User: A methionine sits on a strand of my target, a DUF943 family protein from Enterobacterales, at a site bordered by a helix and charged loops.

The target: MLLAFLMSMLAFWWSLRSVEIVAVHHKNEFSAVLVHHFPITDKGKIDWWIKNKDRLKNEYKIPNPASDGFFSITFWDFGDGYKEAGKYDRRCFDDMPTKKKCIEKTRNLLCQMKEMVIHHL

The starting minibinder: DIQKIAKKYAAEVFRMIDADADEDDEEVQRETFEIIMKVAELVAEEYGLEDNFEEILYYMNYYVNSYRYNYYYYQ

Folding the sequences together gives this model.
Amino acid sequence: MLLAFLMSMLAFWWSLRSVEIVAVHHKNEFSAVLVHHFPITDKGKIDWWIKNKDRLKNEYKIPNPASDGFFSITFWDFGDGYKEAGKYDRRCFDDMPTKKKCIEKTRNLLCQMKEMVIHHL
Amino acid sequence: DIQKIAKKYAAEVFRMIDADADEDDEEVQRETFEIIMKVAELVAEEYGLEDNFEEILYYMNYYVNSYRYNYYYYQ
Repeated sequence: MLLAFLMSMLAFWWSLRSVEIVAVHHKNEFSAVLVHHFPITDKGKIDWWIKNKDRLKNEYKIPNPASDGFFSITFWDFGDGYKEAGKYDRRCFDDMPTKKKCIEKTRNLLCQMKEMVIHHL
Repeated sequence: DIQKIAKKYAAEVFRMIDADADEDDEEVQRETFEIIMKVAELVAEEYGLEDNFEEILYYMNYYVNSYRYNYYYYQ
């Protein structure tokens, strides 16, 4: 009884911790992904990226590598949502037409890589 | 353990970079990444982990930029 209850509560909590992608902002090879419920451990963050990178490519068209293969993706916590630029250091997105185009700079993961074209090496 | 190896050498990389550089500057990010990539290549070769290079690079990049973020916002 108690073990089955604890297992059920663990499964429920795990399902509530699913990463939610709220928005994606592109600027050439630099992408910002706004998320909720990103993993909190170092290993959890990297494992999530490795497991989900193909999905991000197929569904969100990220990364967008530069001609030399470099790309950068930053996973920001969305938190309370978009805010105006203020006296606090905020990440602002120029692709938005409104004054509320910034987020608090709470970074979950910076993921960078350089993709190579097989035929050149 | 790839995570532990990457964390160890990321600390060495962090000592090599300019802690006062603007981490939001795209050129600073590219320059920092090039250093991380070069060190990750050497680490992979030293430990016989060339097949795991991408994982080493992801972890090293994570730790170097975590150290920079903590330095910048918590000093």

Model: All structures and outcomes here are computed, so experiments could disagree. That methionine is the target's Met113. Edits name binder residues, and each round is compared with the current lead, initially the starting design.

User: Is Tyr69Arg a help, a hindrance, or neither?

Model: A large predicted hindrance. Tyrosine lies against the target's Arg107 and hydrogen-bonds to its Lys105 backbone. Arginine bonds to the Arg107 backbone instead but approaches the target's Lys45, so repulsion and lost ring packing probably both hurt.

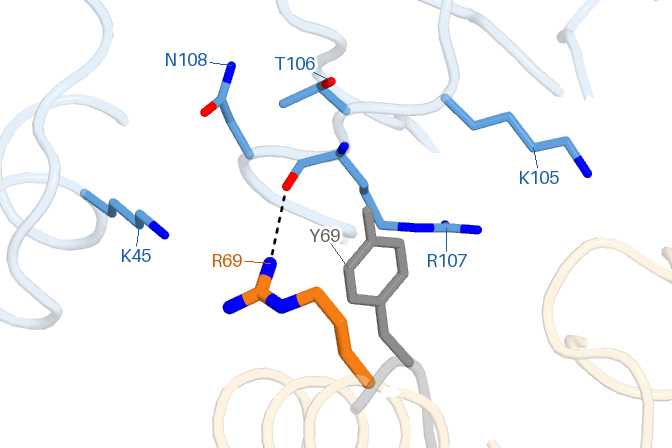
Tyr69Arg near the target's Lys45, Lys105 and Arg107, with the old side chain gray, the new orange and target residues blue. Each close-up shows one of several predicted models, with close polar atoms joined by dashes; only those that persist from model to model count as bonds in the text.

User: Would Glu26Gln+Arg30Ile+Glu54Ala+Tyr73Val be an upgrade?

Model: No, a steep predicted downgrade, with no reliable placement. Binder Arg30 had paired with the target's Glu29 and Asp68, which isoleucine cannot do, but the blame cannot be divided.

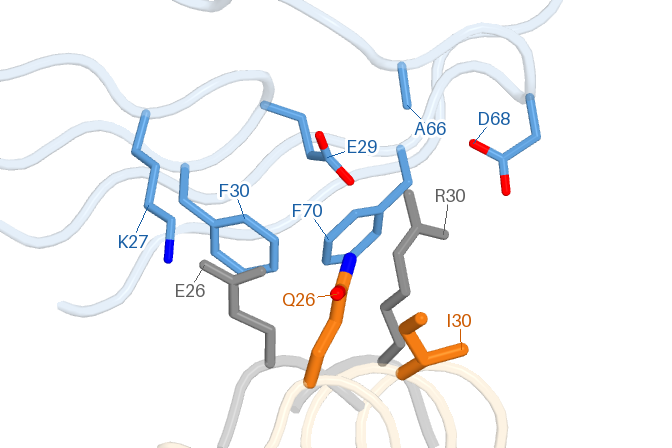
Arg30Ile+Glu26Gln, overlaid on the earlier pose, near the target's Lys27, Glu29 and Asp68.

User: Could Arg30Lys+Phe33Ile+Met37Phe+Glu54Ala weaken the interaction?

Model: Yes, severely in the model, leaving the pose uncertain. Binder Phe33 had nestled among the target's Phe70, Gln112, Met113 and Lys114. Isoleucine may fill that space poorly, though any of these edits could contribute.

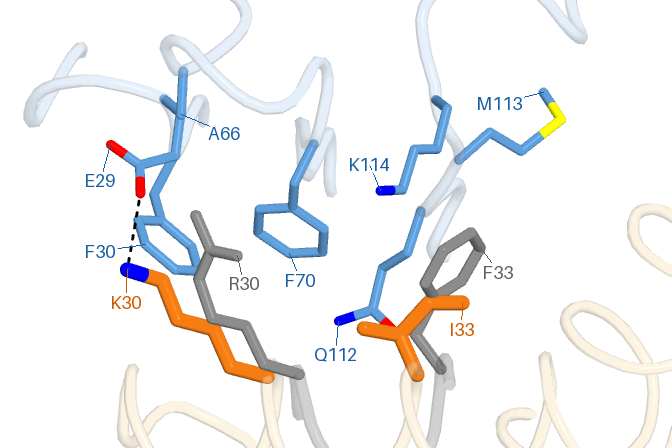
Arg30Lys+Phe33Ile near the target's Glu29, Phe70 and Met113.

User: After Glu34Arg+Leu57Tyr+Asn61Tyr+Tyr72Lys, does binding go down?

Model: Yes, predicted binding falls and the binder shifts. Reversing the charge at position 34 removes a salt bridge to the target's Lys114, while Tyr57 only grazes the target's Met113, where leucine had packed. Either loss could matter.

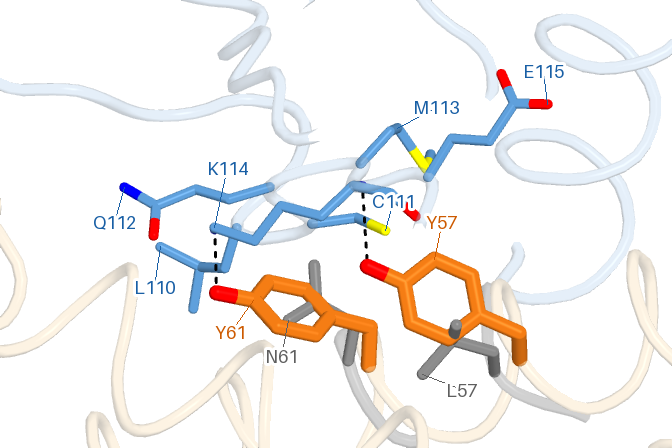
Asn61Tyr+Leu57Tyr near the target's Gln112 and Met113.

User: Does Gln3Tyr+Glu26Ile+Tyr62Ile+Tyr69Gly improve or worsen binding?

Model: It greatly worsens predicted binding, and no dependable pose emerges. Binder Tyr62 had hydrogen-bonded to the target's Asp42 and rested against its Lys45, Ile46 and Leu109. Losing that ring along with Tyr69 is a plausible cause.

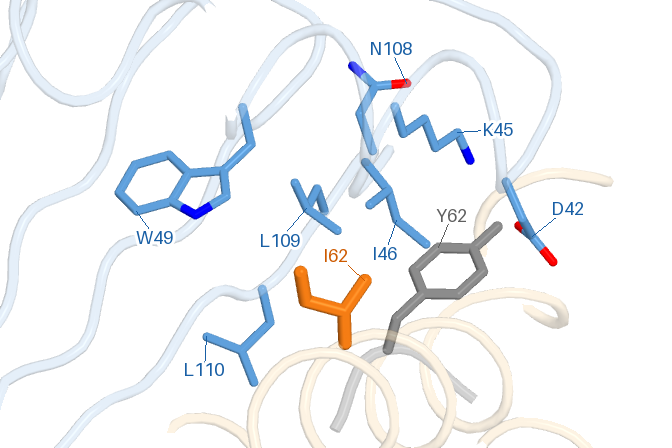
Tyr62Ile near the target's Asp42, Lys45, Ile46 and Leu109.

User: What is your verdict on Gln29Leu?

Model: Neither help nor hindrance, as modelled. Leucine keeps contact with the target's Phe30 but gives up a hydrogen bond to its Gln112, which appears dispensable. The starting design remains the current lead.

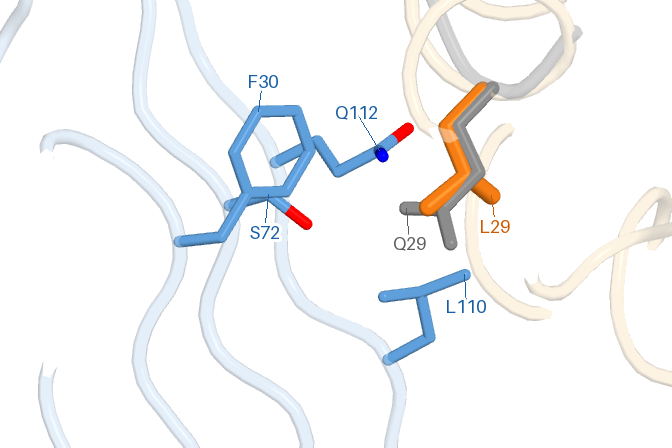
Gln29Leu near the target's Phe30 and Gln112.

User: Suppose someone swaps in Tyr58Leu. Is that an upgrade?

Model: Yes, a predicted upgrade, and it becomes the current lead. Tyrosine touched the target's Ile46, Trp49, Cys111 and Met113, hydrogen-bonding to Trp49. Leucine loses that bond and Cys111 but reaches Ile50, and binder Glu54 gains a salt bridge to the target's Lys53. A smaller, nonpolar side chain seems to suit this greasy patch.

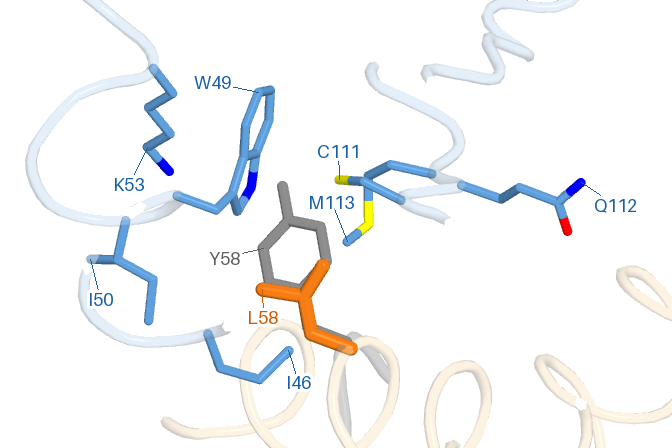
Tyr58Leu among the target's Ile46, Trp49, Ile50 and Met113.

User: Could Ser66Glu weaken the interaction?

Model: Unlikely; predicted binding stays similar. Neither side chain holds a lasting target contact, and the edit is not kept.

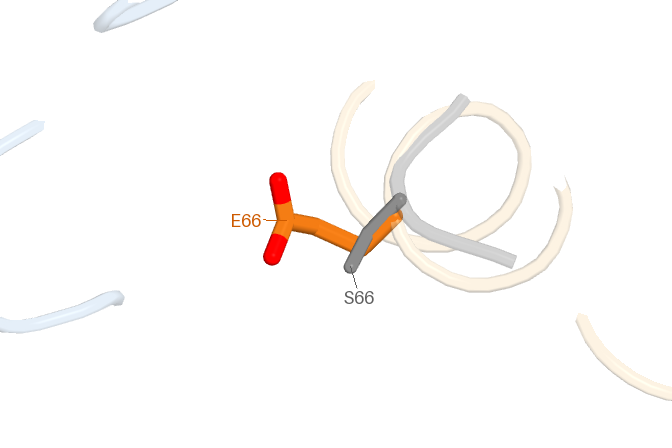
Ser66Glu, with no target residue close enough to draw.

User: With Glu26Lys+Glu54Asn+Leu57Lys+Tyr62Ser, does binding drop?

Model: Yes, sharply in the prediction, with no trustworthy pose. The binder loses acids that paired with the target's Lys27 and Lys53, the leucine against its Met113, and the ring beside its Asp42. Their separate costs are unknown.

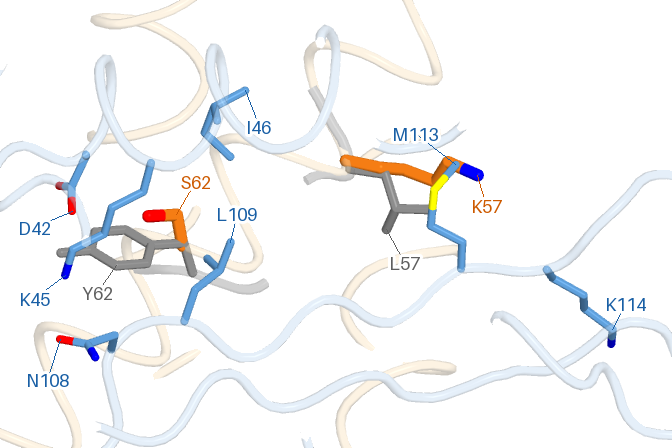
Tyr62Ser+Leu57Lys near the target's Asp42, Lys45 and Met113.

User: Is binding better or worse with Glu23Asp+Glu26Leu+Phe33His+Phe53Tyr?

Model: Predicted to be worse. Asp23 preserves the salt bridge to the target's Arg107, but Leu26 cannot pair with its Lys27. His33 loses the target's Lys114, and Tyr53 leaves its Val117 and Leu121. More polar rings may suit these packing positions poorly, though neither is tested alone.

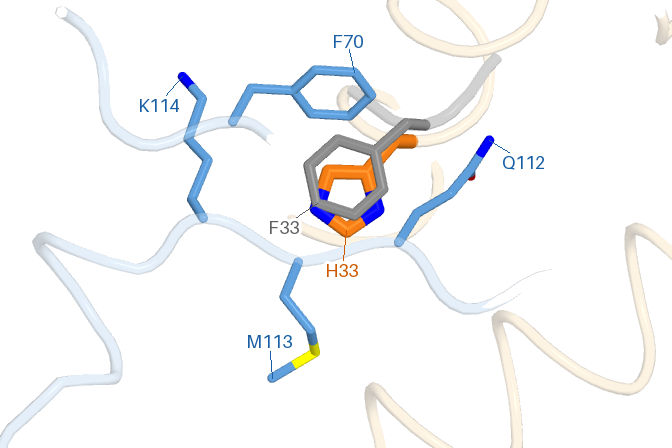
Phe33His near the target's Phe70, Gln112, Met113 and Lys114.

User: Does Glu26Gln alone help or hinder?

Model: Neither, by prediction, so the current lead stands. Glutamine still lies against the target's Phe30 without the salt bridge to its Lys27. That suggests the missing charge here does not by itself explain the earlier setbacks.

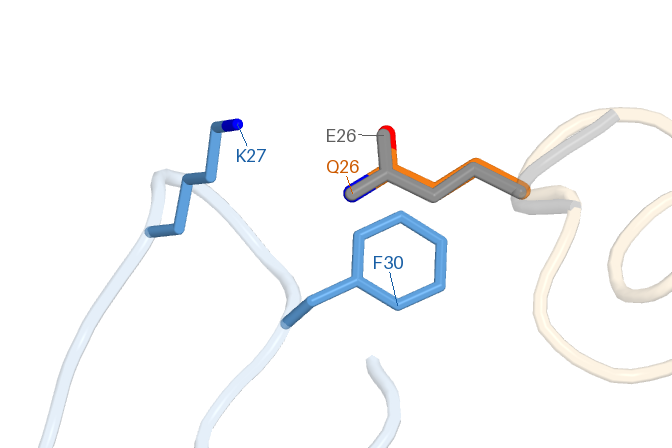
Glu26Gln beside the target's Lys27 and Phe30.

User: Would Arg30Asn+Met37Glu+Phe53Gln+Glu54Asp be a step up?

Model: No, a large predicted step down. Asn30 keeps the target's Phe70 but loses its Glu29 and Asp68, and Gln53 abandons the nonpolar contacts of phenylalanine. Glu37 pairs with the target's Lys114 while binder Glu34 loses that partner, and Asp54 no longer reaches the target's Lys53. The combined losses probably outweigh the new pairing.

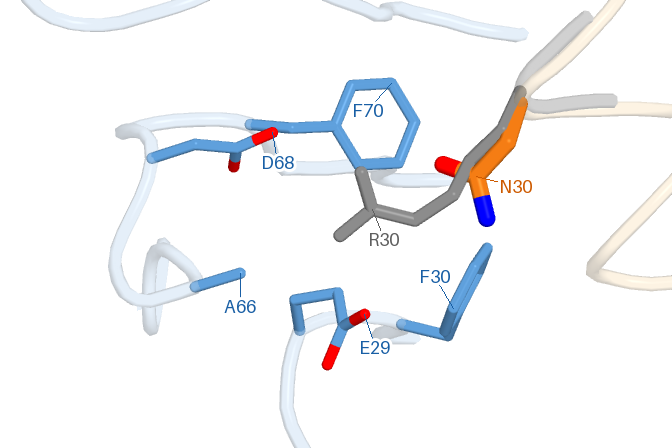
Arg30Asn near the target's Glu29, Asp68 and Phe70.

User: Might Asp24Lys weaken binding?

Model: Unlikely; modelled binding holds level, and the edit is set aside. Aspartate paired with the target's Lys105 but sat near its Asp89. Lysine escapes that repulsion only to face Lys105, so the effects may roughly cancel.

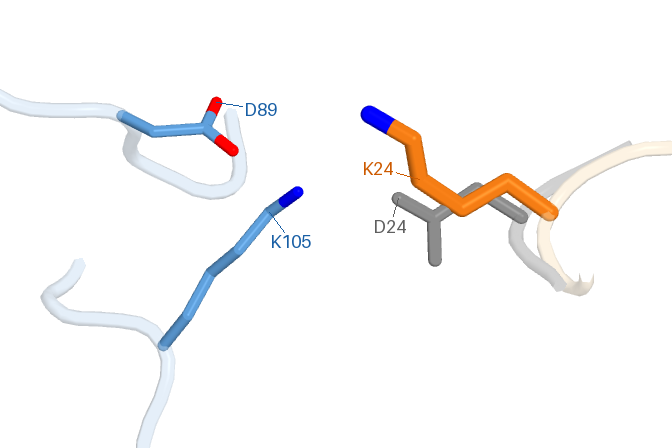
Asp24Lys near the target's Asp89 and Lys105.

User: After Gln29Leu+Met37Leu+Val39Ala+Asn61Asp, does binding go down?

Model: No, predicted binding rises, and this becomes the current lead. Asp61 hydrogen-bonds to the target's Gln112 as asparagine did, adding a bond to its backbone. Leu29 trades a Gln112 bond for packing on the target's Phe30, Leu37 only brushes its Lys114, and position 39 makes no steady contact. Gln29Leu was neutral alone, and Asp61 is a plausible contributor, but the gain belongs to the set.

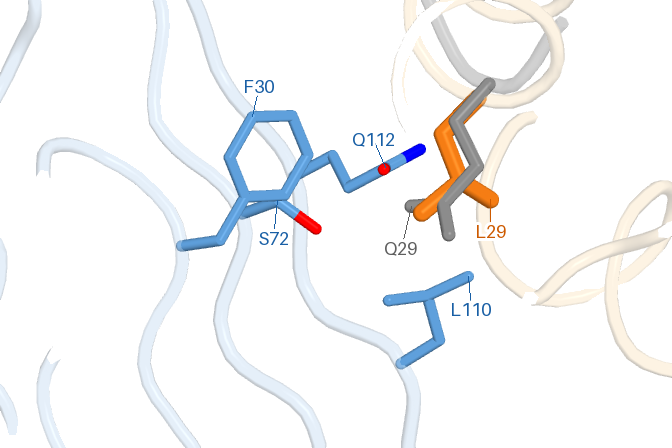
Gln29Leu near the target's Phe30, Leu110 and Gln112.

User: Does Asp24Trp improve or worsen binding?

Model: It worsens predicted binding. Tryptophan exchanges the salt bridge to the target's Lys105 for packing on its Trp76 and Arg107, while binder Leu29, Asp61 and Tyr69 all lose contacts. Since lysine was tolerated here, the bulky ring seems a likelier problem than the lost charge.

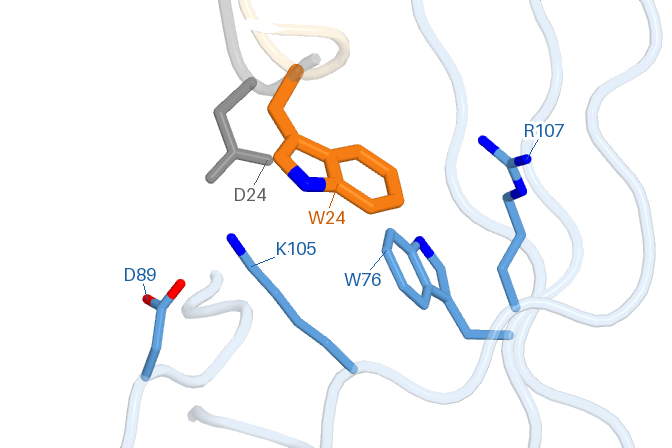
Asp24Trp near the target's Trp76, Lys105 and Arg107.

User: Your verdict on Asp24Phe+Glu34Ala+Asn65Asp+Ser66Phe?

Model: A predicted hindrance, with a shifted pose. Phe24 settles against the target's Trp76, Lys105 and Leu109. Ala34 releases the target's Lys114, and Asp65 pairs with it, leaving the Arg107 and Leu110 that asparagine contacted. This fits a cost for rings at position 24 without isolating it.

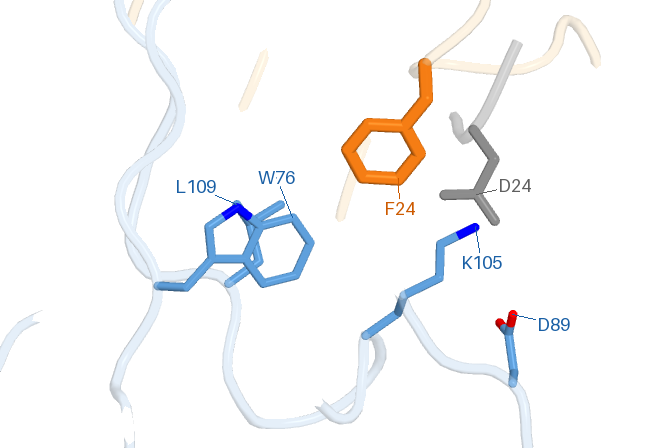
Asp24Phe near the target's Trp76, Lys105 and Leu109.

User: Would Lys38Ala be an upgrade?

Model: More of a wash in the model. Neither residue engages the target steadily, so the current lead stays.

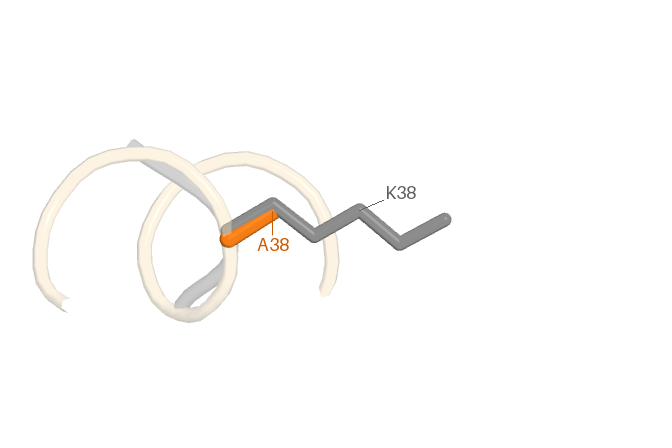
Lys38Ala, with no target residue within drawing range.

User: Could Glu50Gly weaken the interaction?

Model: Unlikely; binding is expected to stay similar. This binder loop position has no stable target contact before or after, and the edit is not carried forward.

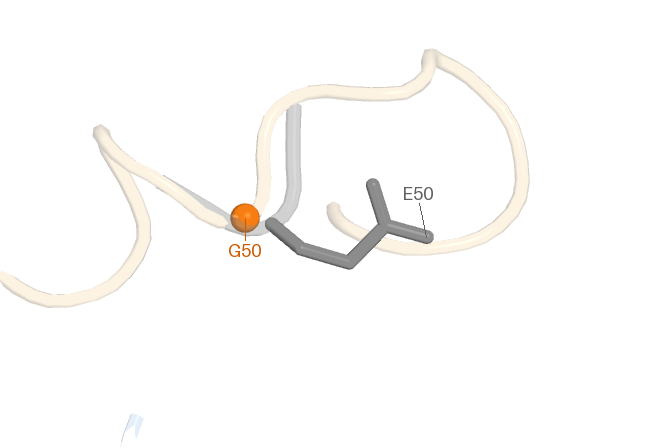
Glu50Gly, with no target residue near enough to show.

User: Which design comes out best overall?

Model: The one carrying Gln29Leu+Met37Leu+Val39Ala+Tyr58Leu+Asn61Asp, predicted to bind far better than the start, with a confidently modelled interface.

Its sequence: DIQKIAKKYAAEVFRMIDADADEDDEEVLRETFEIILKAAELVAEEYGLEDNFEEILLYMDYYVNSYRYNYYYYQ

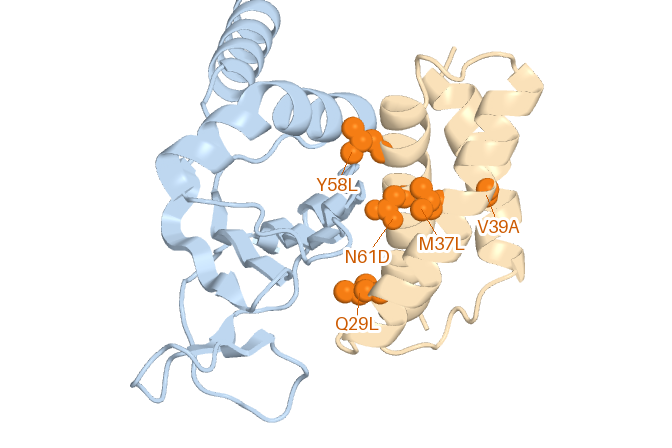
The final complex, with the target pale blue, the binder pale orange and changed side chains as orange spheres.

User: So what does this target want from a binder?

Model: The predictions favor a nonpolar center ringed by polar partners. Single edits give the clearest guidance: leucine over tyrosine at binder position 58, against the target's Trp49, Ile50 and Met113, and tyrosine over arginine at 69, beside its Arg107.

Grouped edits suggest, less firmly, keeping binder Phe33 and Leu57 against the target's Met113, Tyr62 by its Asp42 and Ile46, and Phe53 nonpolar. They also favor binder Arg30 facing the target's Glu29 and Asp68, Glu34 facing its Lys114, and Asp61 bonding to its Gln112.

Binder positions 26, 29, 38, 50 and 66 tolerate the single edits tried. The predictions argue against large rings at 24, positive charge near the target's Lys45, and replacing several interface residues that pack or pair with the target at once.